# Editing a nanobody against a Leuconostoc helix-turn-helix domain-containing protein

Target sequence: MSTYKVIDNEMARSLLIKRRQQSMTLADMAKETNVTRDILSQIERGKKQVVQARVFGSLATWLESEERS

Starting nanobody, numbered sequentially: DVQLVESGGGLVQPGGSLRLSCAASGFTFSDYTMGWFRQAPGKEREFIGAITFKGLYTVYAVSEKGRFTISRDNSKNTLYLQMNSLRPEDTAVYYCAAARTESPTDIGESVDYWGQGTLVTVSS

Computed backbone of the complex, before any changes:
Amino acid sequence: MSTYKVIDNEMARSLLIKRRQQSMTLADMAKETNVTRDILSQIERGKKQVVQARVFGSLATWLESEERS
Amino acid sequence: DVQLVESGGGLVQPGGSLRLSCAASGFTFSDYTMGWFRQAPGKEREFIGAITFKGLYTVYAVSEKGRFTISRDNSKNTLYLQMNSLRPEDTAVYYCAAARTESPTDIGESVDYWGQGTLVTVSS
Repeated sequence: MSTYKVIDNEMARSLLIKRRQQSMTLADMAKETNVTRDILSQIERGKKQVVQARVFGSLATWLESEERS
Repeated sequence: DVQLVESGGGLVQPGGSLRLSCAASGFTFSDYTMGWFRQAPGKEREFIGAITFKGLYTVYAVSEKGRFTISRDNSKNTLYLQMNSLRPEDTAVYYCAAARTESPTDIGESVDYWGQGTLVTVSS
């Protein structure tokens, strides 16, 4: 196995939906996930699916976390 | 009191399978990223893999080559490790670990709780 993981279309859609439901900007999400806003934008737009395992893990955890104030 | 108690270890022949369990108490299990580590005699502790706190996503160390599967049952406060195609090199003490809402790839950097370990011996 490699140090890379694939963010499939379902996961990318879930990231976008959660971000918008929480009224967060990409910059807000970048702060919470420690993933750059450019990478987040590419993921949401389907332009980047292969990511480092660290990025995958951070976004997976964020998806499962409860909403913030 | 927080407890993580591993079980299911034992002696198994090469090519065999084992299922390890980690029973958790004393904390809200579903708030924690869970992971498995192992330490072979004379070696550094090695990350095996981790699972997100709702259980939808897993990550594994490259060395596992798809032989191990991590799962969790939050209704039973239990973490599992299914190990297949076991080899002598898998002989180690296996530990579960819990970290509050950390990324599964970073769990080893900020583990809040460790189990005592369960010994797995793979020998002919």

All structures and binding outcomes here are computed, and no binder was made or measured.

## Candidate 1

Q: Binder Phe53 contacts target Thr61 and Glu64, while binder Thr58 and Ser103 hydrogen-bond to target Lys5 and Ser58, respectively. Is a variant with p.Phe53Val, p.Thr58Ser and p.Ser103Arg stronger or weaker than the starting baseline?

A: Weaker, by prediction. No reliable complex emerges to show which edit is responsible.

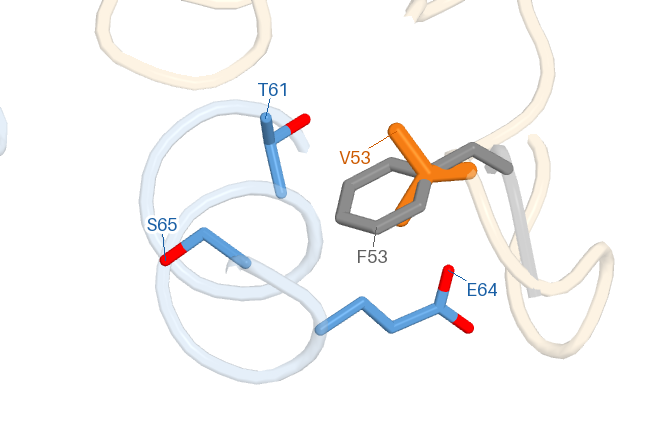
The p.Phe53Val edit near target Thr61, Glu64 and Ser65, with the old side chain gray, the new one orange and target residues blue. Here and below, any dashes link polar atoms that lie close in one sampled model; the text follows the consensus of the predictions, so the two can differ.

## Candidate 2

Q: Binder Phe53, Leu56 and Tyr57, in the CDR2 loop, all touch target Glu64, and Tyr57 also covers target Met11, Phe56, Ala60 and Leu63. What is the expected effect of p.Phe53Pro, p.Leu56Trp and p.Tyr57Ala?

A: They are expected to diminish binding. The pose is uncertain, though losing two aromatic rings may cost packing.

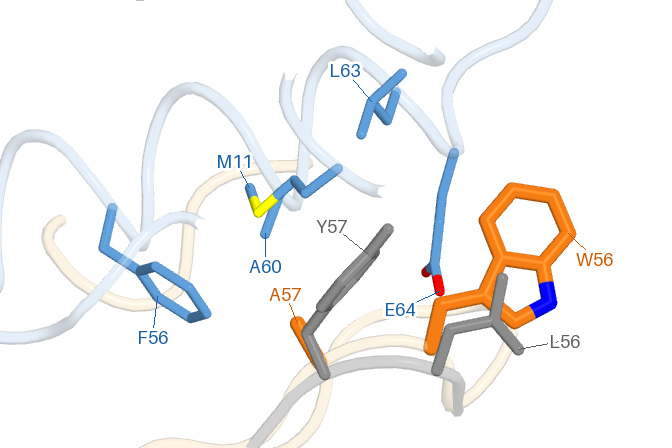
Edits p.Tyr57Ala and p.Leu56Trp, overlaid on the baseline pose, with target Met11, Phe56, Ala60, Leu63 and Glu64.

## Candidate 3

Q: Binder Phe53 rests against target Thr61 and Glu64, while binder Thr101, in CDR3, only grazes that threonine. Do p.Phe53His and p.Thr101Arg hurt binding?

A: No, they are predicted to help, and both enter the baseline. His53 keeps the backbone hydrogen bond to target Glu64 and adds a bond to that residue's backbone. Arg101 forms a salt bridge with target Glu66. Either polar contact could explain the gain.

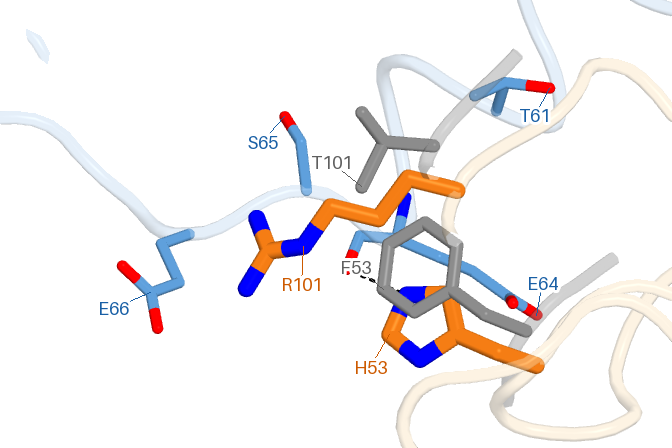
Edits p.Phe53His and p.Thr101Arg with target Thr61, Glu64, Ser65 and Glu66.

## Candidate 4

Q: Binder His53 lies against target Glu64 and hydrogen-bonds to it. Would ordering p.His53Tyr give me a better binder?

A: Yes, a better one in the prediction, so Tyr53 is carried forward. It keeps those contacts and adds a hydrogen bond to the backbone of target Ser65, although binder Tyr57 loses touch with target Glu64. The longer side chain probably reaches the loop beyond the target helix more easily.

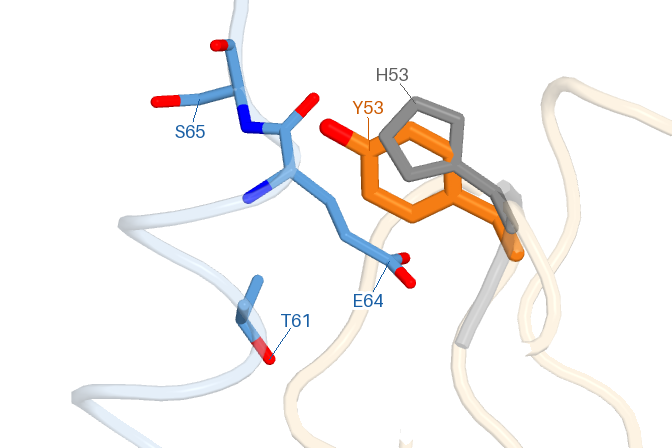
The p.His53Tyr edit with target Thr61, Glu64 and Ser65.

## Candidate 5

Q: Binder Lys54 hydrogen-bonds to target Glu64, binder Glu102 brushes target Thr61, and binder Thr105 meets target Met1, Ala53 and Arg54. Do p.Lys54Arg, p.Glu102Phe and p.Thr105Tyr make a stronger or weaker binder?

A: Much weaker than the baseline, as modelled. Three larger side chains may crowd the interface, but there is no dependable pose to confirm this.

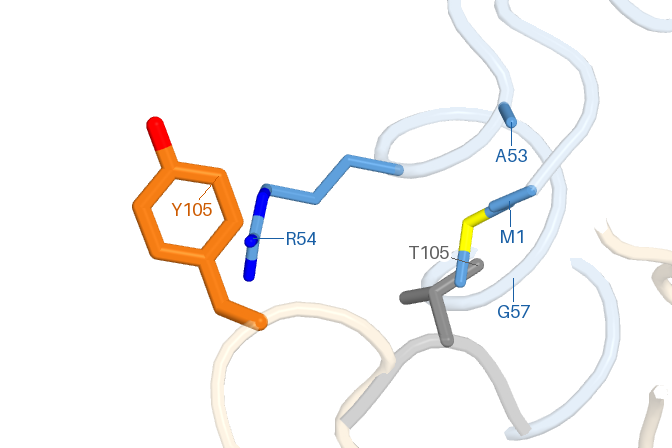
The p.Thr105Tyr edit, overlaid on the baseline pose, with target Met1, Ala53, Arg54 and Gly57.

## Candidate 6

Q: Binder Ser103 lightly touches Gly57, Ser58 and Thr61 on the target helix. What should I expect from p.Ser103Met?

A: It is expected to diminish binding. Met103 settles against target Gly57, and binder Tyr53 and Tyr57 gain packing. However, binder Tyr53 and Lys54 lose their hydrogen bonds to the target backbone, and the added packing seems not to compensate.

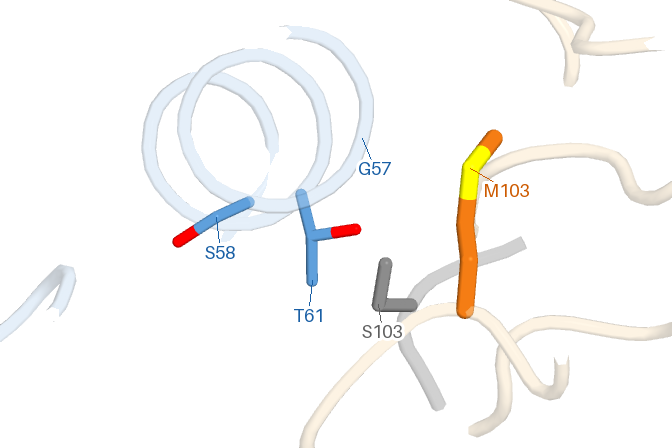
The p.Ser103Met edit with target Gly57, Ser58 and Thr61.

## Candidate 7

Q: Binder Tyr53 and Gly55 bond to target Glu64 through their backbones, and binder Glu102 skims target Thr61. Do p.Tyr53Arg, p.Gly55Arg and p.Glu102Asn hurt binding?

A: Yes, predicted binding falls sharply, and the binder cannot be placed reliably. One possibility is that CDR2 needs glycine's flexibility to turn around the target glutamate.

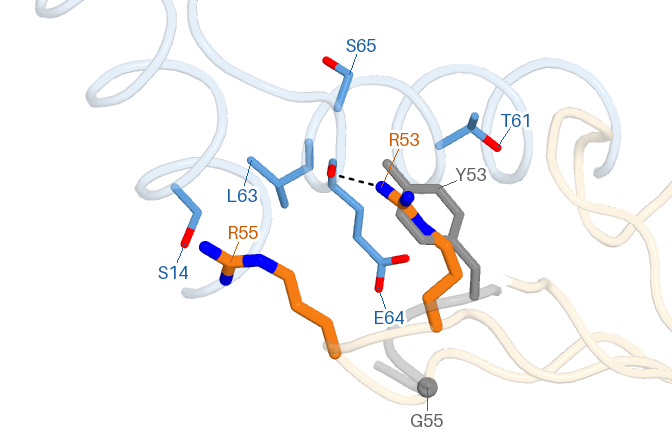
Edits p.Tyr53Arg and p.Gly55Arg with target Ser14, Thr61, Leu63, Glu64 and Ser65.

## Candidate 8

Q: Binder Tyr57 covers target Met11, Phe56, Ala60 and Leu63, while binder Asp106 just reaches target Arg54. Would ordering p.Tyr57Asp with p.Asp106Glu give me a better binder?

A: No, a far worse one is predicted. The new contacts are unclear, but a charged aspartate would probably suit that hydrophobic patch poorly.

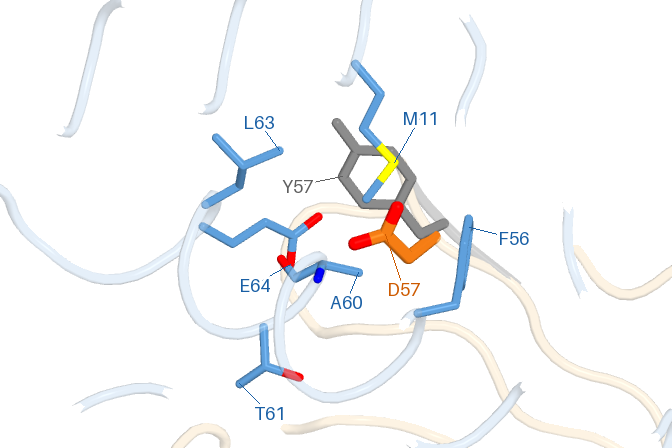
The p.Tyr57Asp edit, overlaid on the baseline pose, near target Met11, Phe56, Ala60 and Leu63.

## Candidate 9

Q: Binder Tyr53 hydrogen-bonds to target Glu64 and Ser65, and binder Thr105 sits against target Met1, Ala53 and Arg54. Is the variant with p.Tyr53Pro and p.Thr105Val stronger or weaker?

A: It is computed to be much weaker. Pro53 hardly reaches target Glu64, and binder Lys54 and Gly55 each lose a hydrogen bond to that glutamate. Val105 retains only target Ala53. Proline has no backbone NH to donate and may distort the loop, though the valine could also contribute.

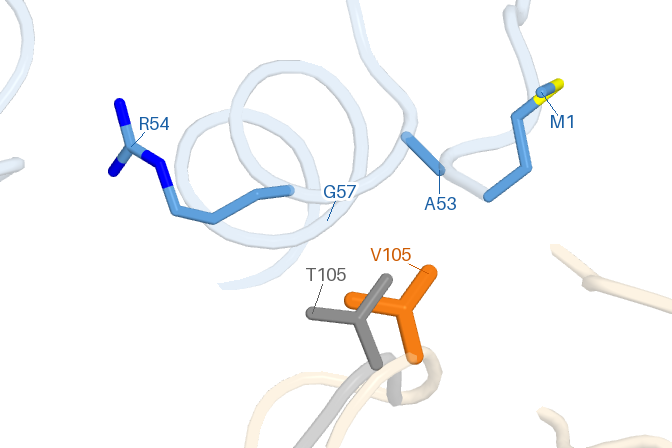
The p.Thr105Val edit with target Met1, Ala53, Arg54 and Gly57.

## Candidate 10

Q: Binder Pro104 lies on target Gly57, next to where binder Thr105 meets target Met1, Ala53 and Arg54. What is the expected effect of p.Pro104Thr and p.Thr105Val?

A: Binding is expected to diminish greatly. No trustworthy pose results, perhaps because CDR3 loses the proline's rigidity.

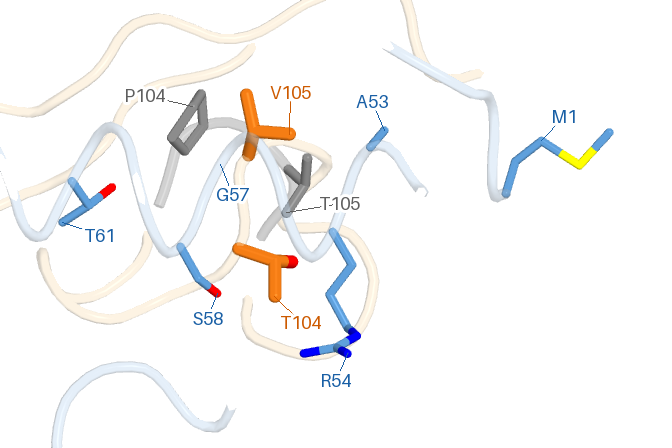
Edits p.Thr105Val and p.Pro104Thr near target Met1, Ala53, Arg54 and Gly57.

## Candidate 11

Q: Binder Tyr57 spans target Met11, Phe56, Ala60 and Leu63. Does p.Tyr57Asn hurt binding?

A: Yes, severely in the prediction, which leaves the pose unresolved. This lone edit suggests that a small polar side chain cannot replace the ring on this nonpolar surface, consistent with the alanine and aspartate candidates.

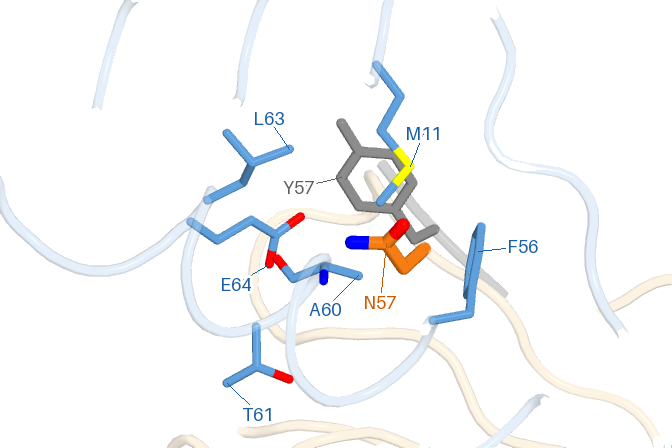
The p.Tyr57Asn edit, overlaid on the baseline pose, near target Met11, Phe56, Ala60 and Leu63.

## Candidate 12

Q: Binder Pro104 presses against target Gly57. Would ordering p.Pro104Gln improve on the baseline?

A: No, the predicted binder is far worse, and its placement is uncertain. Glycine leaves a flat spot on the target helix, which plausibly suits a compact ring better than a flexible polar chain.

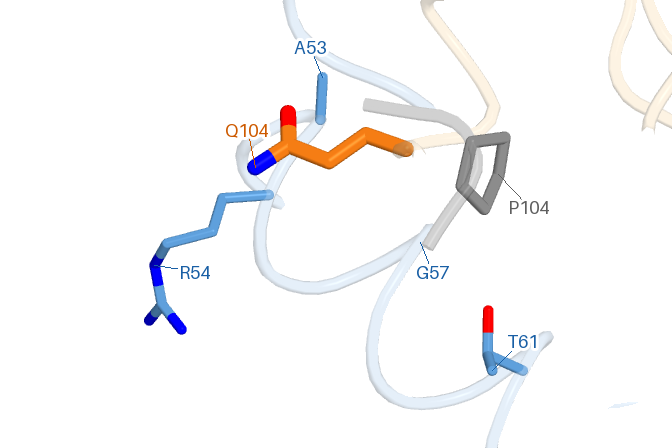
The p.Pro104Gln edit with target Ala53, Arg54, Gly57 and Thr61.

## Candidate 13

Q: Binder Thr52, Gly55 and Leu56 all hydrogen-bond to target Glu64, the latter two through their backbones. Do p.Thr52Gln, p.Gly55Leu and p.Leu56Ile strengthen or weaken binding?

A: They are predicted to weaken it greatly. No clear complex forms in the model. Added bulk or altered branching might disrupt the loop's fit around the glutamate.

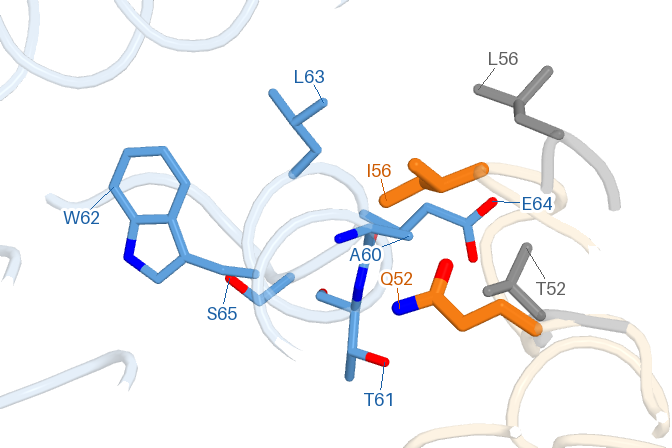
Edits p.Leu56Ile and p.Thr52Gln, overlaid on the baseline pose, with target residues Ala60 through Ser65.

## Candidate 14

Q: Binder Tyr53 bonds to target Glu64 and Ser65, while binder Thr105 contacts target Met1, Ala53 and Arg54. What should p.Tyr53Trp and p.Thr105Gly do?

A: They are expected to diminish binding. Trp53 keeps the bonds to target Glu64 and gains packing against target Thr61, but lacks the bond to target Ser65. Gly105 makes no lasting contact. Either loss could outweigh the extra packing.

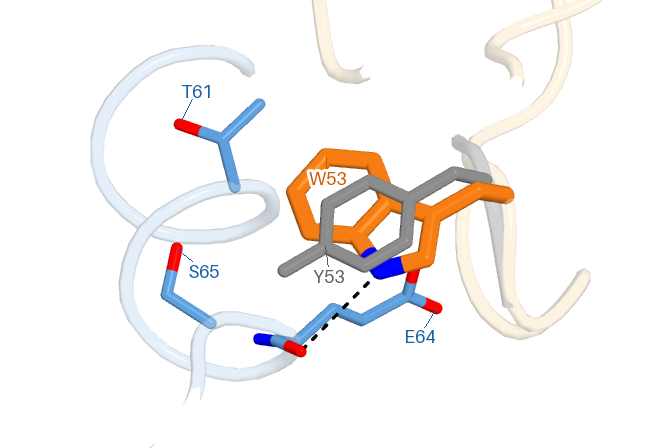
The p.Tyr53Trp edit with target Thr61, Glu64 and Ser65.

## Candidate 15

Q: Binder Thr52 nestles against target Glu64 and hydrogen-bonds to it. Does p.Thr52Tyr hurt binding?

A: Yes, modelled binding drops steeply, with no reliable pose. Tyrosine also has a hydroxyl, but its ring probably puts that group out of position and crowds the helix.

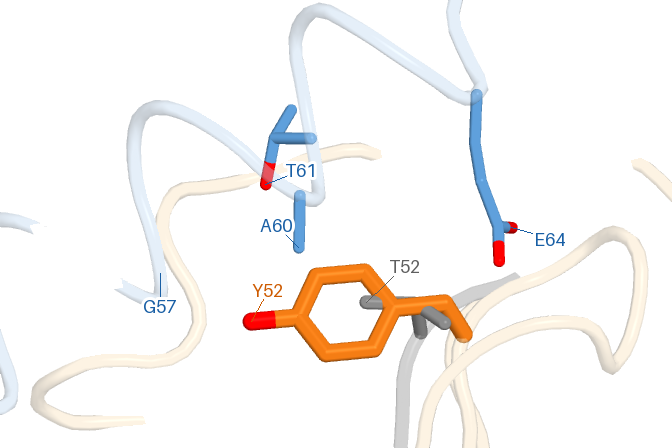
The p.Thr52Tyr edit with target Gly57, Ala60, Thr61 and Glu64.

## Candidate 16

Q: Binder Lys54 holds target Glu64 through packing and hydrogen bonds, while binder Glu102 grazes target Thr61. Would ordering p.Lys54Arg with p.Glu102Phe give me a better binder?

A: No, a far worse one by prediction. This pair is damaging even without the p.Thr105Tyr of candidate 5, but the uncertain pose leaves the cause unexplained.

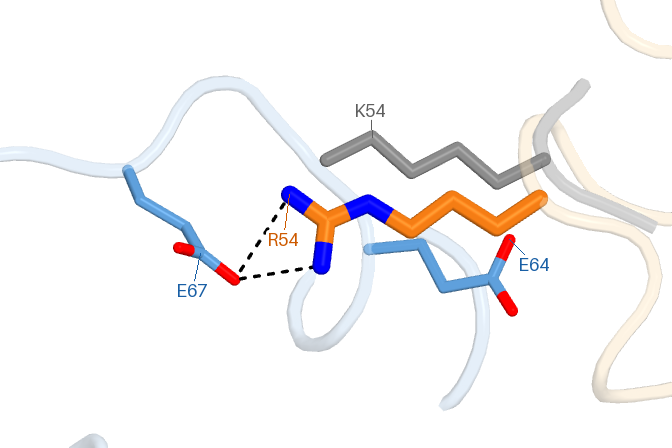
The p.Lys54Arg edit with target Glu64 and Glu67.

## Candidate 17

Q: Binder Tyr53 bonds to target Glu64 and Ser65, binder Leu56 leans on that glutamate, and binder Asp106 brushes target Arg54. Is a variant with p.Tyr53Phe, p.Leu56Lys and p.Asp106Asn stronger or weaker?

A: Stronger, as predicted, and it becomes the baseline. Lys56 forms a salt bridge with target Glu10, and both it and Phe53 keep their backbone bonds to target Glu64. Phe53 loses the bonds to the target backbone, and Asn106 has no stable contact. The salt bridge plausibly drives the gain, but no candidate isolates it.

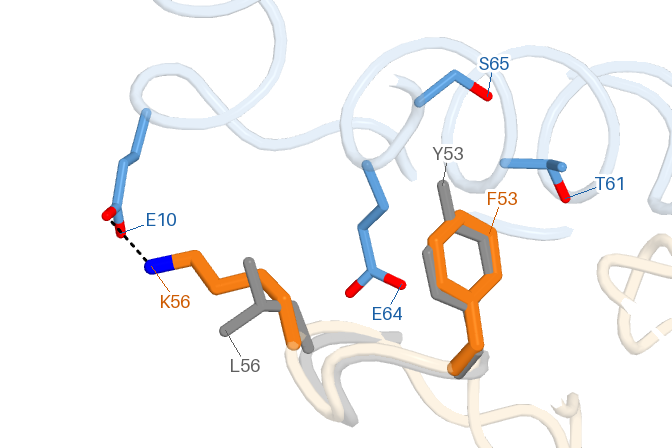
Edits p.Tyr53Phe and p.Leu56Lys with target Glu10, Thr61, Glu64 and Ser65.

## What the predictions favor

The best design overall is candidate 17: DVQLVESGGGLVQPGGSLRLSCAASGFTFSDYTMGWFRQAPGKEREFIGAITFKGKYTVYAVSEKGRFTISRDNSKNTLYLQMNSLRPEDTAVYYCAAARRESPTNIGESVDYWGQGTLVTVSS

It carries p.Leu56Lys, p.Thr101Arg and p.Asp106Asn, with position 53 back at phenylalanine. It is predicted to bind far better than the start, with moderate confidence in the interface.

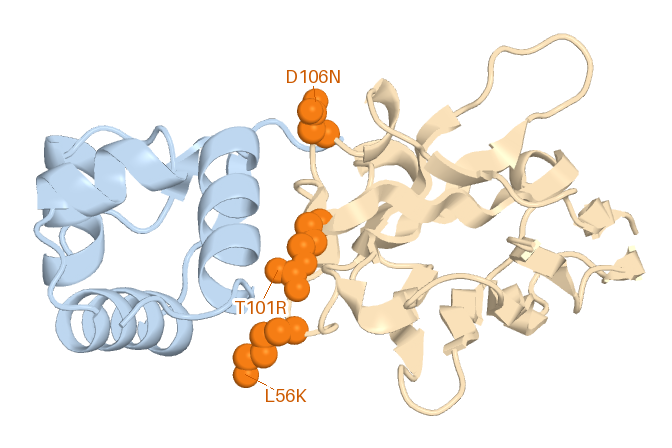
The final complex, with the target pale blue, the binder pale orange and side chains that differ from the start as orange spheres.

The predictions favor a CDR2 that grips target Glu64 through a small hydroxyl side chain, Thr52, and the backbone of binder residues 53 to 56, with Lys54 and Gly55 retained. Binder position 53 suits a ring: tyrosine beats histidine, and phenylalanine appears in the best design. Binder Tyr57 covers the hydrophobic patch of target Met11, Phe56, Ala60 and Leu63. In CDR3, compact Pro104 and Thr105 fit against target Gly57 and Ala53.

Positive charges at binder positions 56 and 101, near target Glu10 and Glu66, accompany predicted gains. Neither is tried alone, however, and the Arg101 salt bridge is not among the final contacts.

The clearest things to avoid in the binder are a bulky ring at 52, a small polar residue at 57, methionine at 103 and replacing Pro104. Proline at 53, bulk at 55 and the Arg54 and Phe102 pair are also disfavored, though that evidence comes only from combined edits.